Biochemist: The target is an ACT domain-containing protein from Cyanophyceae, with the sequence MRQLLIQVPRGQGSQVLALAKQHRGANLTQIEAKSPEDAVDLVIAHVPNRQVEGLLDALETLPDLRLL

The starting minibinder is EESTARFTINGGEAEVTIRIRRIGDGYQIEFDIRYTYDHGDKPSTMEFKAITIFNPDDDDDDDDDEITEDDIRDVMNTIINAAVRFIALLIEE

Structure prediction before any mutation:
Amino acid sequence: MRQLLIQVPRGQGSQVLALAKQHRGANLTQIEAKSPEDAVDLVIAHVPNRQVEGLLDALETLPDLRLL
Amino acid sequence: EESTARFTINGGEAEVTIRIRRIGDGYQIEFDIRYTYDHGDKPSTMEFKAITIFNPDDDDDDDDDEITEDDIRDVMNTIINAAVRFIALLIEE
């Protein structure tokens, strides 16, 4: 399995979780990160190596997504 | 159940509060992380709220449905490392 750390704008973390779940993601974590300047969602997903490319392709539809 | 721990990370201090609840067939672990750091000669505080959902019943592992203290520690460490990684990247920008 490969660990992915995904940053999206606040409110989009649930969409990332759903997509990761569809790609056999495990140990899914959603983090609401708040700083004085920014508010984002961070998602930690452990995805089988064979599913990583498919998940990344699905995530391309989300605006302002960063893979950390 | 709730507990609090403090850590020093990247020269800053993190305070982590953990709450554990049983939700259906698994567990929900809620982490509140308050991280205080000195970048740019000003103390700043970031807050992270993390929710982890365990799904032990879908794994054909040894089928231990109960979460252990080591499992909680492992999840906590993973979340803290992710938060630290995010903070480090944010600061570099």

How does it sit?

Structural biologist: Every structure and binding outcome here is a computational estimate, and none has been measured. The binder's fourth strand pairs with a target strand through backbone hydrogen bonds to Q30, E32 and K34. Its first helix lies across the target's sheet, near L5, V40, L42 and I44.

Biochemist: Does F54S/F86D give the target a stronger predicted partner?

Structural biologist: No, a weaker one, with no reliable pose. Binder F54 has no steady contact, but F86 rests against target Q7, V40, L42 and L68. Aspartate would put a charge on that mostly hydrophobic patch, a plausible cause, though the edits aren't separated.

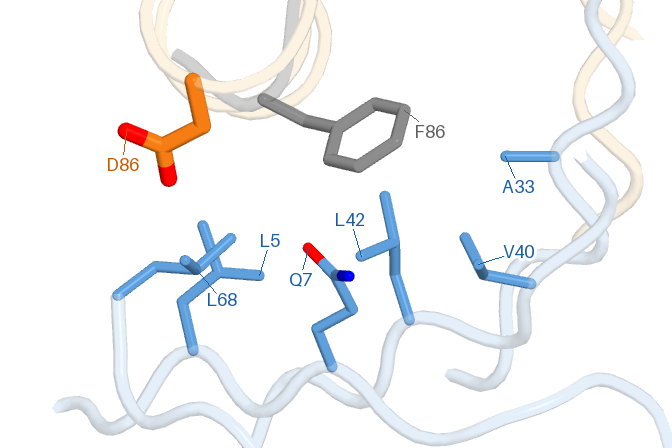
F86D overlaid on the earlier pose near target Q7, V40, L42 and L68, with the old side chain gray, the new orange and target residues blue. Dashes in these pictures mark polar contacts in a single prediction; the text goes by what most predictions agree on, which may be fewer bonds.

Biochemist: Is predicted binding lower or higher after E47Y/I51V?

Structural biologist: Neither; essentially the same, so the start remains the running best. Both strand positions keep their backbone bonds, to target K34 and Q30, which need no particular side chain. Binder F86 loses touch with target L68 at no apparent cost.

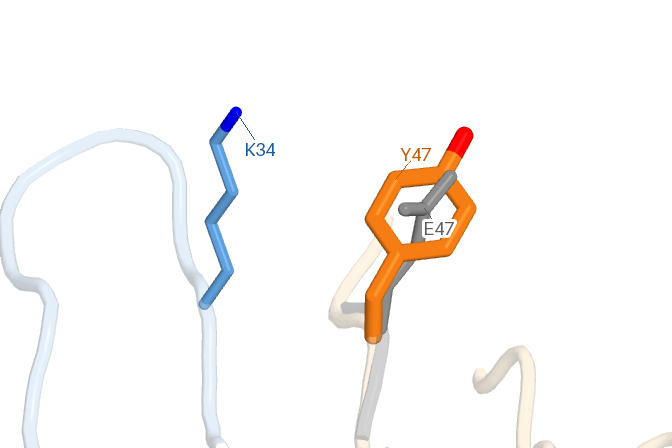
E47Y beside target K34.

Biochemist: Give me a call on I79L/A82F: keep, cut, or indifferent?

Structural biologist: Cut; predicted binding worsens, and the pose becomes uncertain. On the helix, I79 meets target T29, while A82 nestles against target L5 and I44. A phenyl ring may not fit where a methyl group sits.

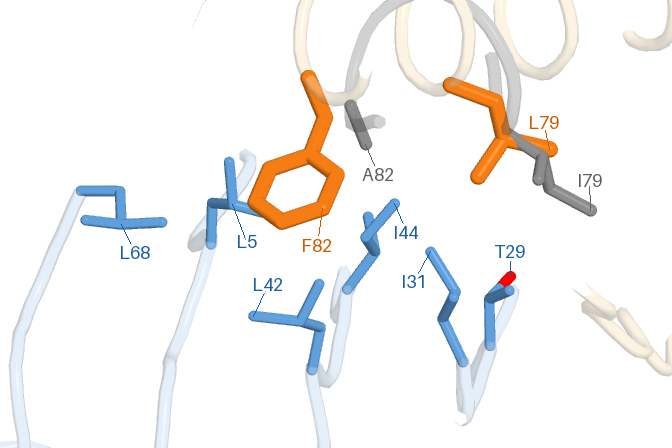
I79L/A82F near target L5, T29 and I44.

Biochemist: Should R85F/E93W make a stronger partner?

Structural biologist: No, a weaker one is predicted, without a dependable pose. Binder R85 touches target L5 and hydrogen-bonds to the L68 backbone, while E93 forms a salt bridge with target R66. The aromatic replacements can't reproduce that pair of polar links.

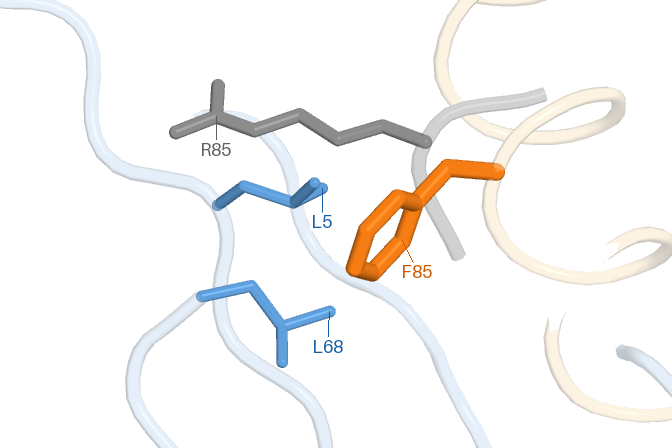
R85F near target L5 and L68.

Biochemist: Is modelled binding lower or higher after F48Q/L90W?

Structural biologist: Lower, and the placement is unresolved. Binder F48 reaches from the strand to target I31, A33 and L42, a nonpolar surface that glutamine probably covers poorly. L90 only grazes target S35, but bulky tryptophan there could also interfere.

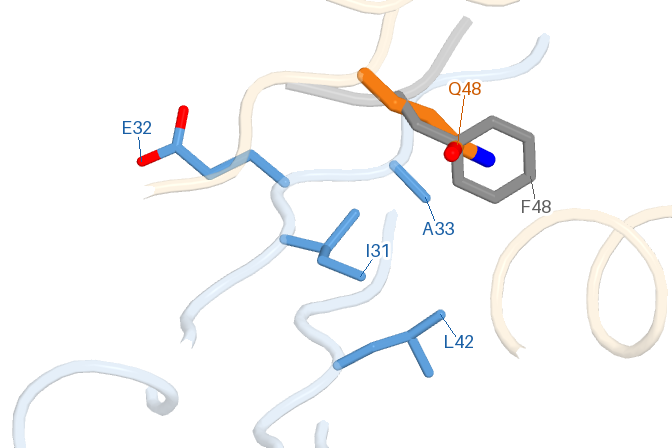
F48Q near target I31, A33 and L42.

Biochemist: Keep or cut F48Y/A50I?

Structural biologist: Cut; computed binding worsens, with no trustworthy pose. Binder F48 and A50 both lean on target I31. Tyrosine adds a hydroxyl that may lack a partner, and isoleucine adds branching that may crowd the paired strands.

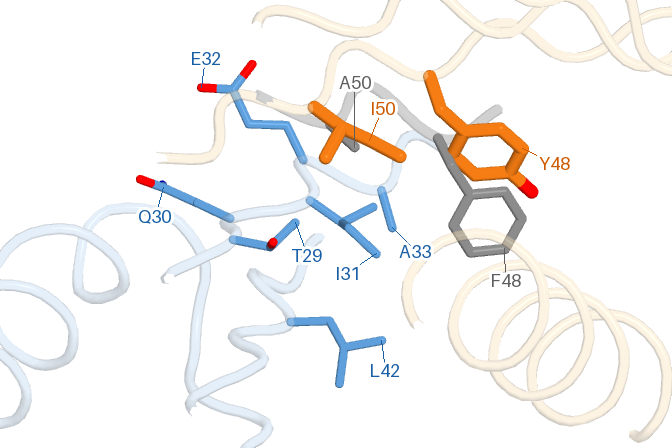
F48Y/A50I around target I31, A33 and L42.

Biochemist: Does E47P/K49H give a stronger partner than the running best?

Structural biologist: Yes, a far stronger one by prediction, and it becomes the running best. Both positions retain their backbone bonds, to target K34 and E32, and the proline also nestles against K34. Binder L90 gains contact with target D38, while F86 loses L68. Proline may stiffen the strand, but neither edit is tested alone.

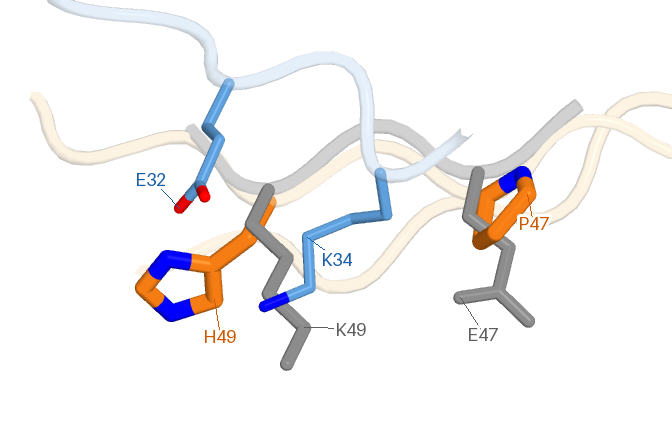
E47P/K49H beside target E32 and K34.

Biochemist: From there, is predicted binding lower or higher after I51Q/A82L?

Structural biologist: Much lower, with no settled pose. Binder I51 bonds to target Q30 through its backbone, and glutamine may support the strand less well than a beta-branched residue. Leucine, like phenylalanine, may overfill A82's space against target L5 and I44.

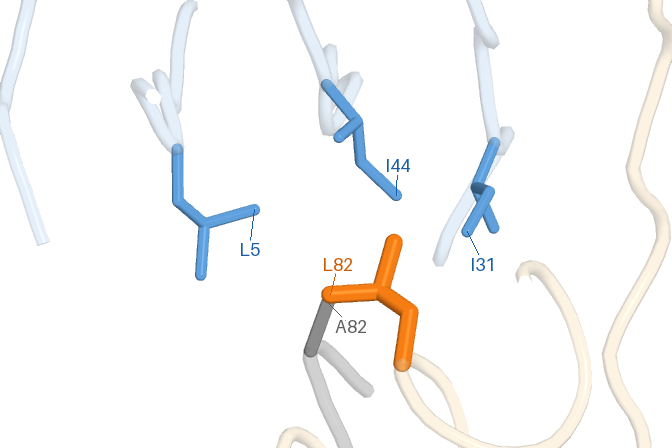
A82L near target L5 and I44.

Biochemist: Your call on A50D/R85L?

Structural biologist: Cut; predicted binding falls sharply, and the docking is uncertain. Aspartate at binder position 50 would press a charge against hydrophobic target I31. R85 now lies against target L68, and leucine lacks its reach and hydrogen-bonding tip.

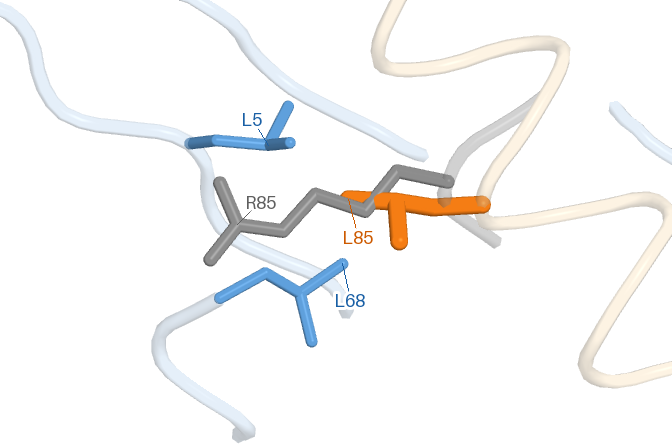
R85L near target L5 and L68.

Biochemist: Would I51R/I53T make a stronger partner?

Structural biologist: No, a far weaker one in the model, lacking a reliable pose. These binder residues pair with target Q30 and L28 through the backbone. The new side chains could allow that too, so the contacts don't explain the drop.

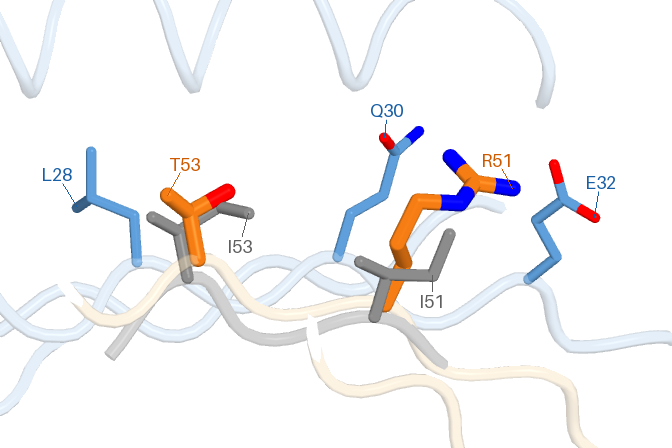
I51R/I53T beside target L28 and Q30.

Biochemist: Is computed binding lower or higher after A82R/E93A?

Structural biologist: Much lower, with no convincing placement. Arginine brings length and charge to binder A82's spot against target L5 and I44, and alanine can't form the salt bridge to target R66. Every larger residue at 82 has accompanied a loss, suggesting limited room.

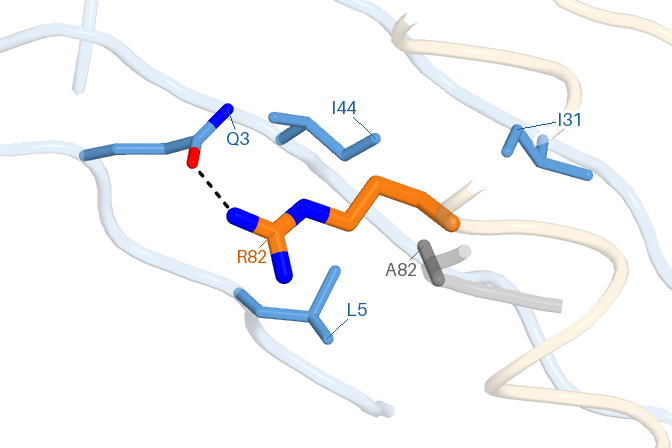
A82R near target L5 and I44.

Biochemist: Keep, cut, or indifferent on F48Y/R85Y?

Structural biologist: Cut; expected binding worsens greatly, and no clear pose emerges. Binder F48 covers target I31 and A33, where a hydroxyl may again be unwelcome. However, swapping flexible R85 for a rigid ring beside target L68 could matter as much.

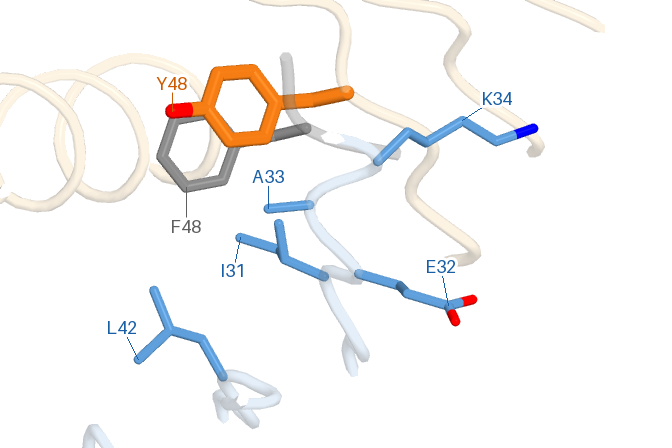
F48Y near target I31 and A33.

Biochemist: Does P47T/I79V give a stronger partner?

Structural biologist: No, a far weaker one is predicted. Threonine keeps the backbone bond to target K34 but loses proline's side-chain contact. Binder I79 rests against target T29 and I31, whereas the shorter valine only brushes them and I44. Binder L90 also leaves target D38, so the interface appears looser in several places.

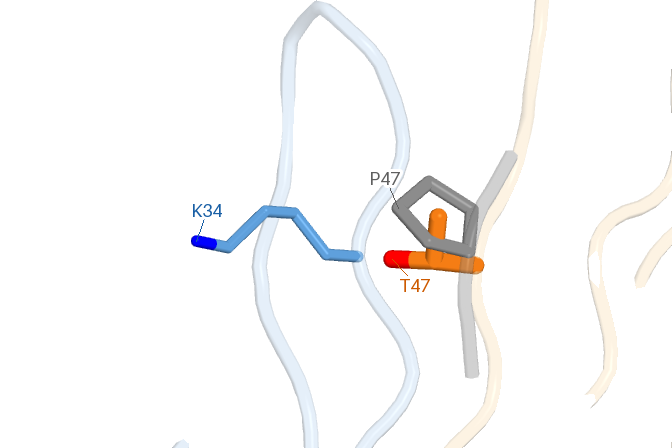
P47T beside target K34.

Biochemist: Is predicted binding lower or higher after H49Y/I51R?

Structural biologist: Much lower, with the pose in doubt. The original residues make backbone bonds to target E32 and Q30, which doesn't explain the loss. Still, every variant with a long polar residue at binder position 51 has fared badly, while the one with valine held level.

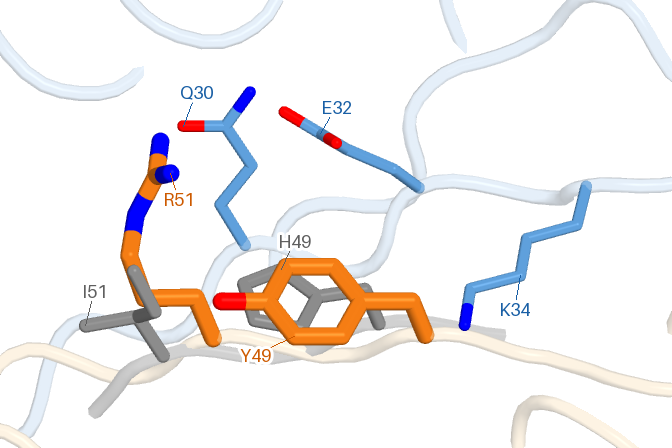
H49Y/I51R beside target Q30 and E32.

Biochemist: What's the call on A50L/L90E?

Structural biologist: Cut; modelled binding drops steeply, leaving no credible pose. Leucine may be too large for binder A50's place against target I31. Binder L90 touches target D38, so glutamate there could bring like charges together.

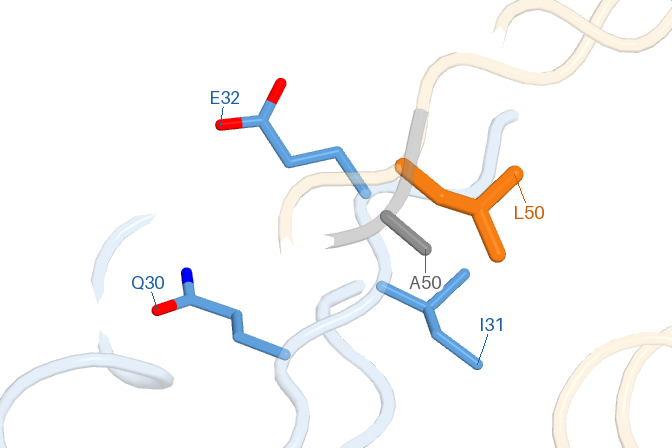
A50L near target I31.

Biochemist: Does F86W/E93P make a stronger partner than the running best?

Structural biologist: Yes, a stronger one by prediction, and both edits carry forward. Binder F86 touches target Q7, V40 and L42; tryptophan spreads over A33, K34, S35, V40 and L42. That broader coverage may outweigh the losses: P93 has no salt bridge to target R66, P47 loses its bond and contact with target K34, and L90 leaves target D38.

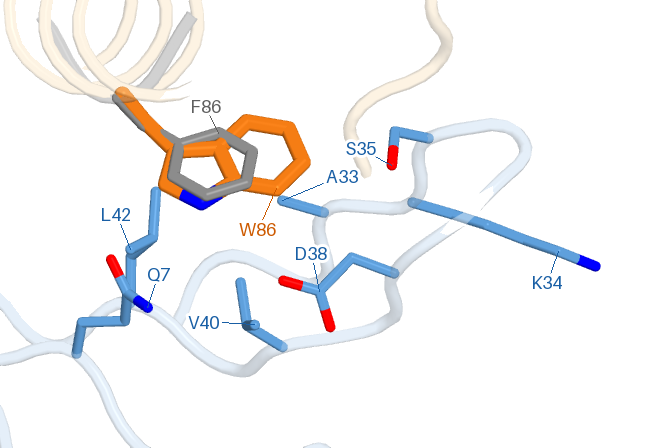
F86W among target A33, K34, S35, V40 and L42.

Biochemist: Is computed binding lower or higher after F48Y/I79D?

Structural biologist: Much lower, without a dependable pose. Binder F48 contacts target I31 and A33, and I79 contacts target T29 and I31. Both edits add polarity around I31, and burying aspartate is probably especially costly.

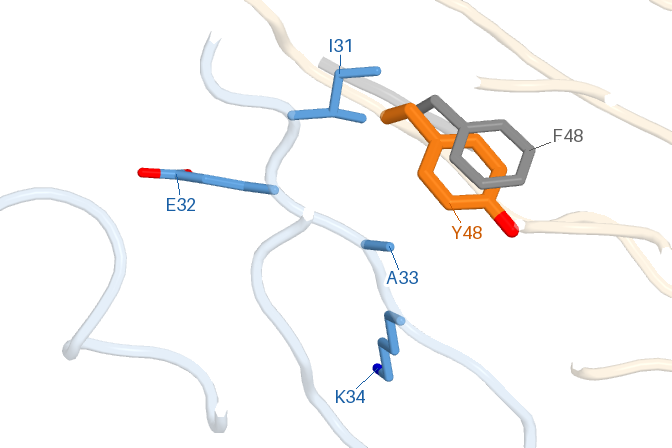
F48Y beside target I31 and A33.

Biochemist: Give me a call on I53M/I79V.

Structural biologist: Keep; predicted binding improves, making this the running best. Methionine preserves the backbone bond to target L28, and valine stays against target I31 while giving up T29. These contacts don't explain the gain. I79V also appeared in a much poorer variant, so either its effect depends on context or the accompanying edits dominate.

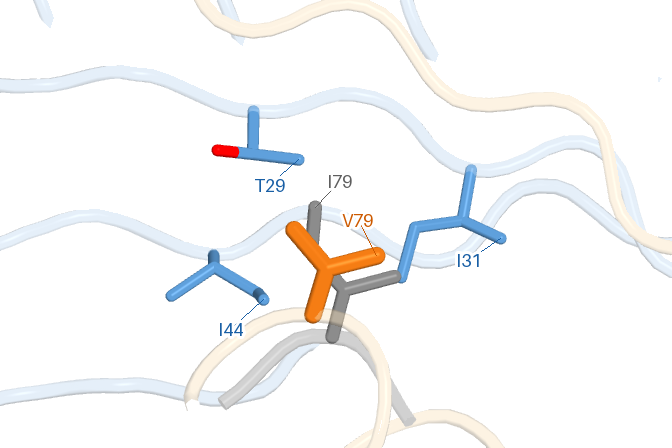
I79V near target T29, I31 and I44.

Biochemist: Which design is best overall?

Structural biologist: That one, carrying E47P/K49H/I53M/I79V/F86W/E93P. It has a confidently modelled interface and far better predicted binding than the start. Its sequence is EESTARFTINGGEAEVTIRIRRIGDGYQIEFDIRYTYDHGDKPSTMPFHAITMFNPDDDDDDDDDEITEDDIRDVMNTVINAAVRWIALLIEP

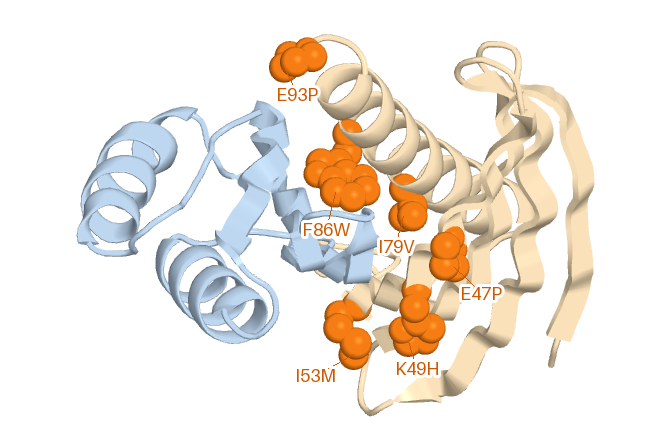
The final complex, with the target pale blue, the binder pale orange and side chains that differ from the start as orange spheres.

Biochemist: So what does this target want from a binder?

Structural biologist: The predictions favor a paired strand backed by a largely nonpolar helix face. Binder H49, I51 and M53 make backbone bonds to target E32, Q30 and L28, with T52 hydrogen-bonding to target T29. Proline at 47 with histidine at 49 accompanies the large gain, and 51 seems to suit a beta-branched hydrophobe.

Around target I31, they favor phenylalanine at binder position 48, alanine at 50 and a modest hydrophobe at 79. On the helix, they favor alanine at 82 against target L5 and I44, arginine at 85 reaching the target L68 backbone, and tryptophan at 86, which covers target V40 and L42 and hydrogen-bonds to Q7 in the final model. The salt bridge to target R66 appears dispensable.

They argue against bulk at binder positions 50 and 82, polar replacements at 48 and 51, and aspartate at 50, 79 or 86. Because the edits come in pairs, each single-position preference remains an inference.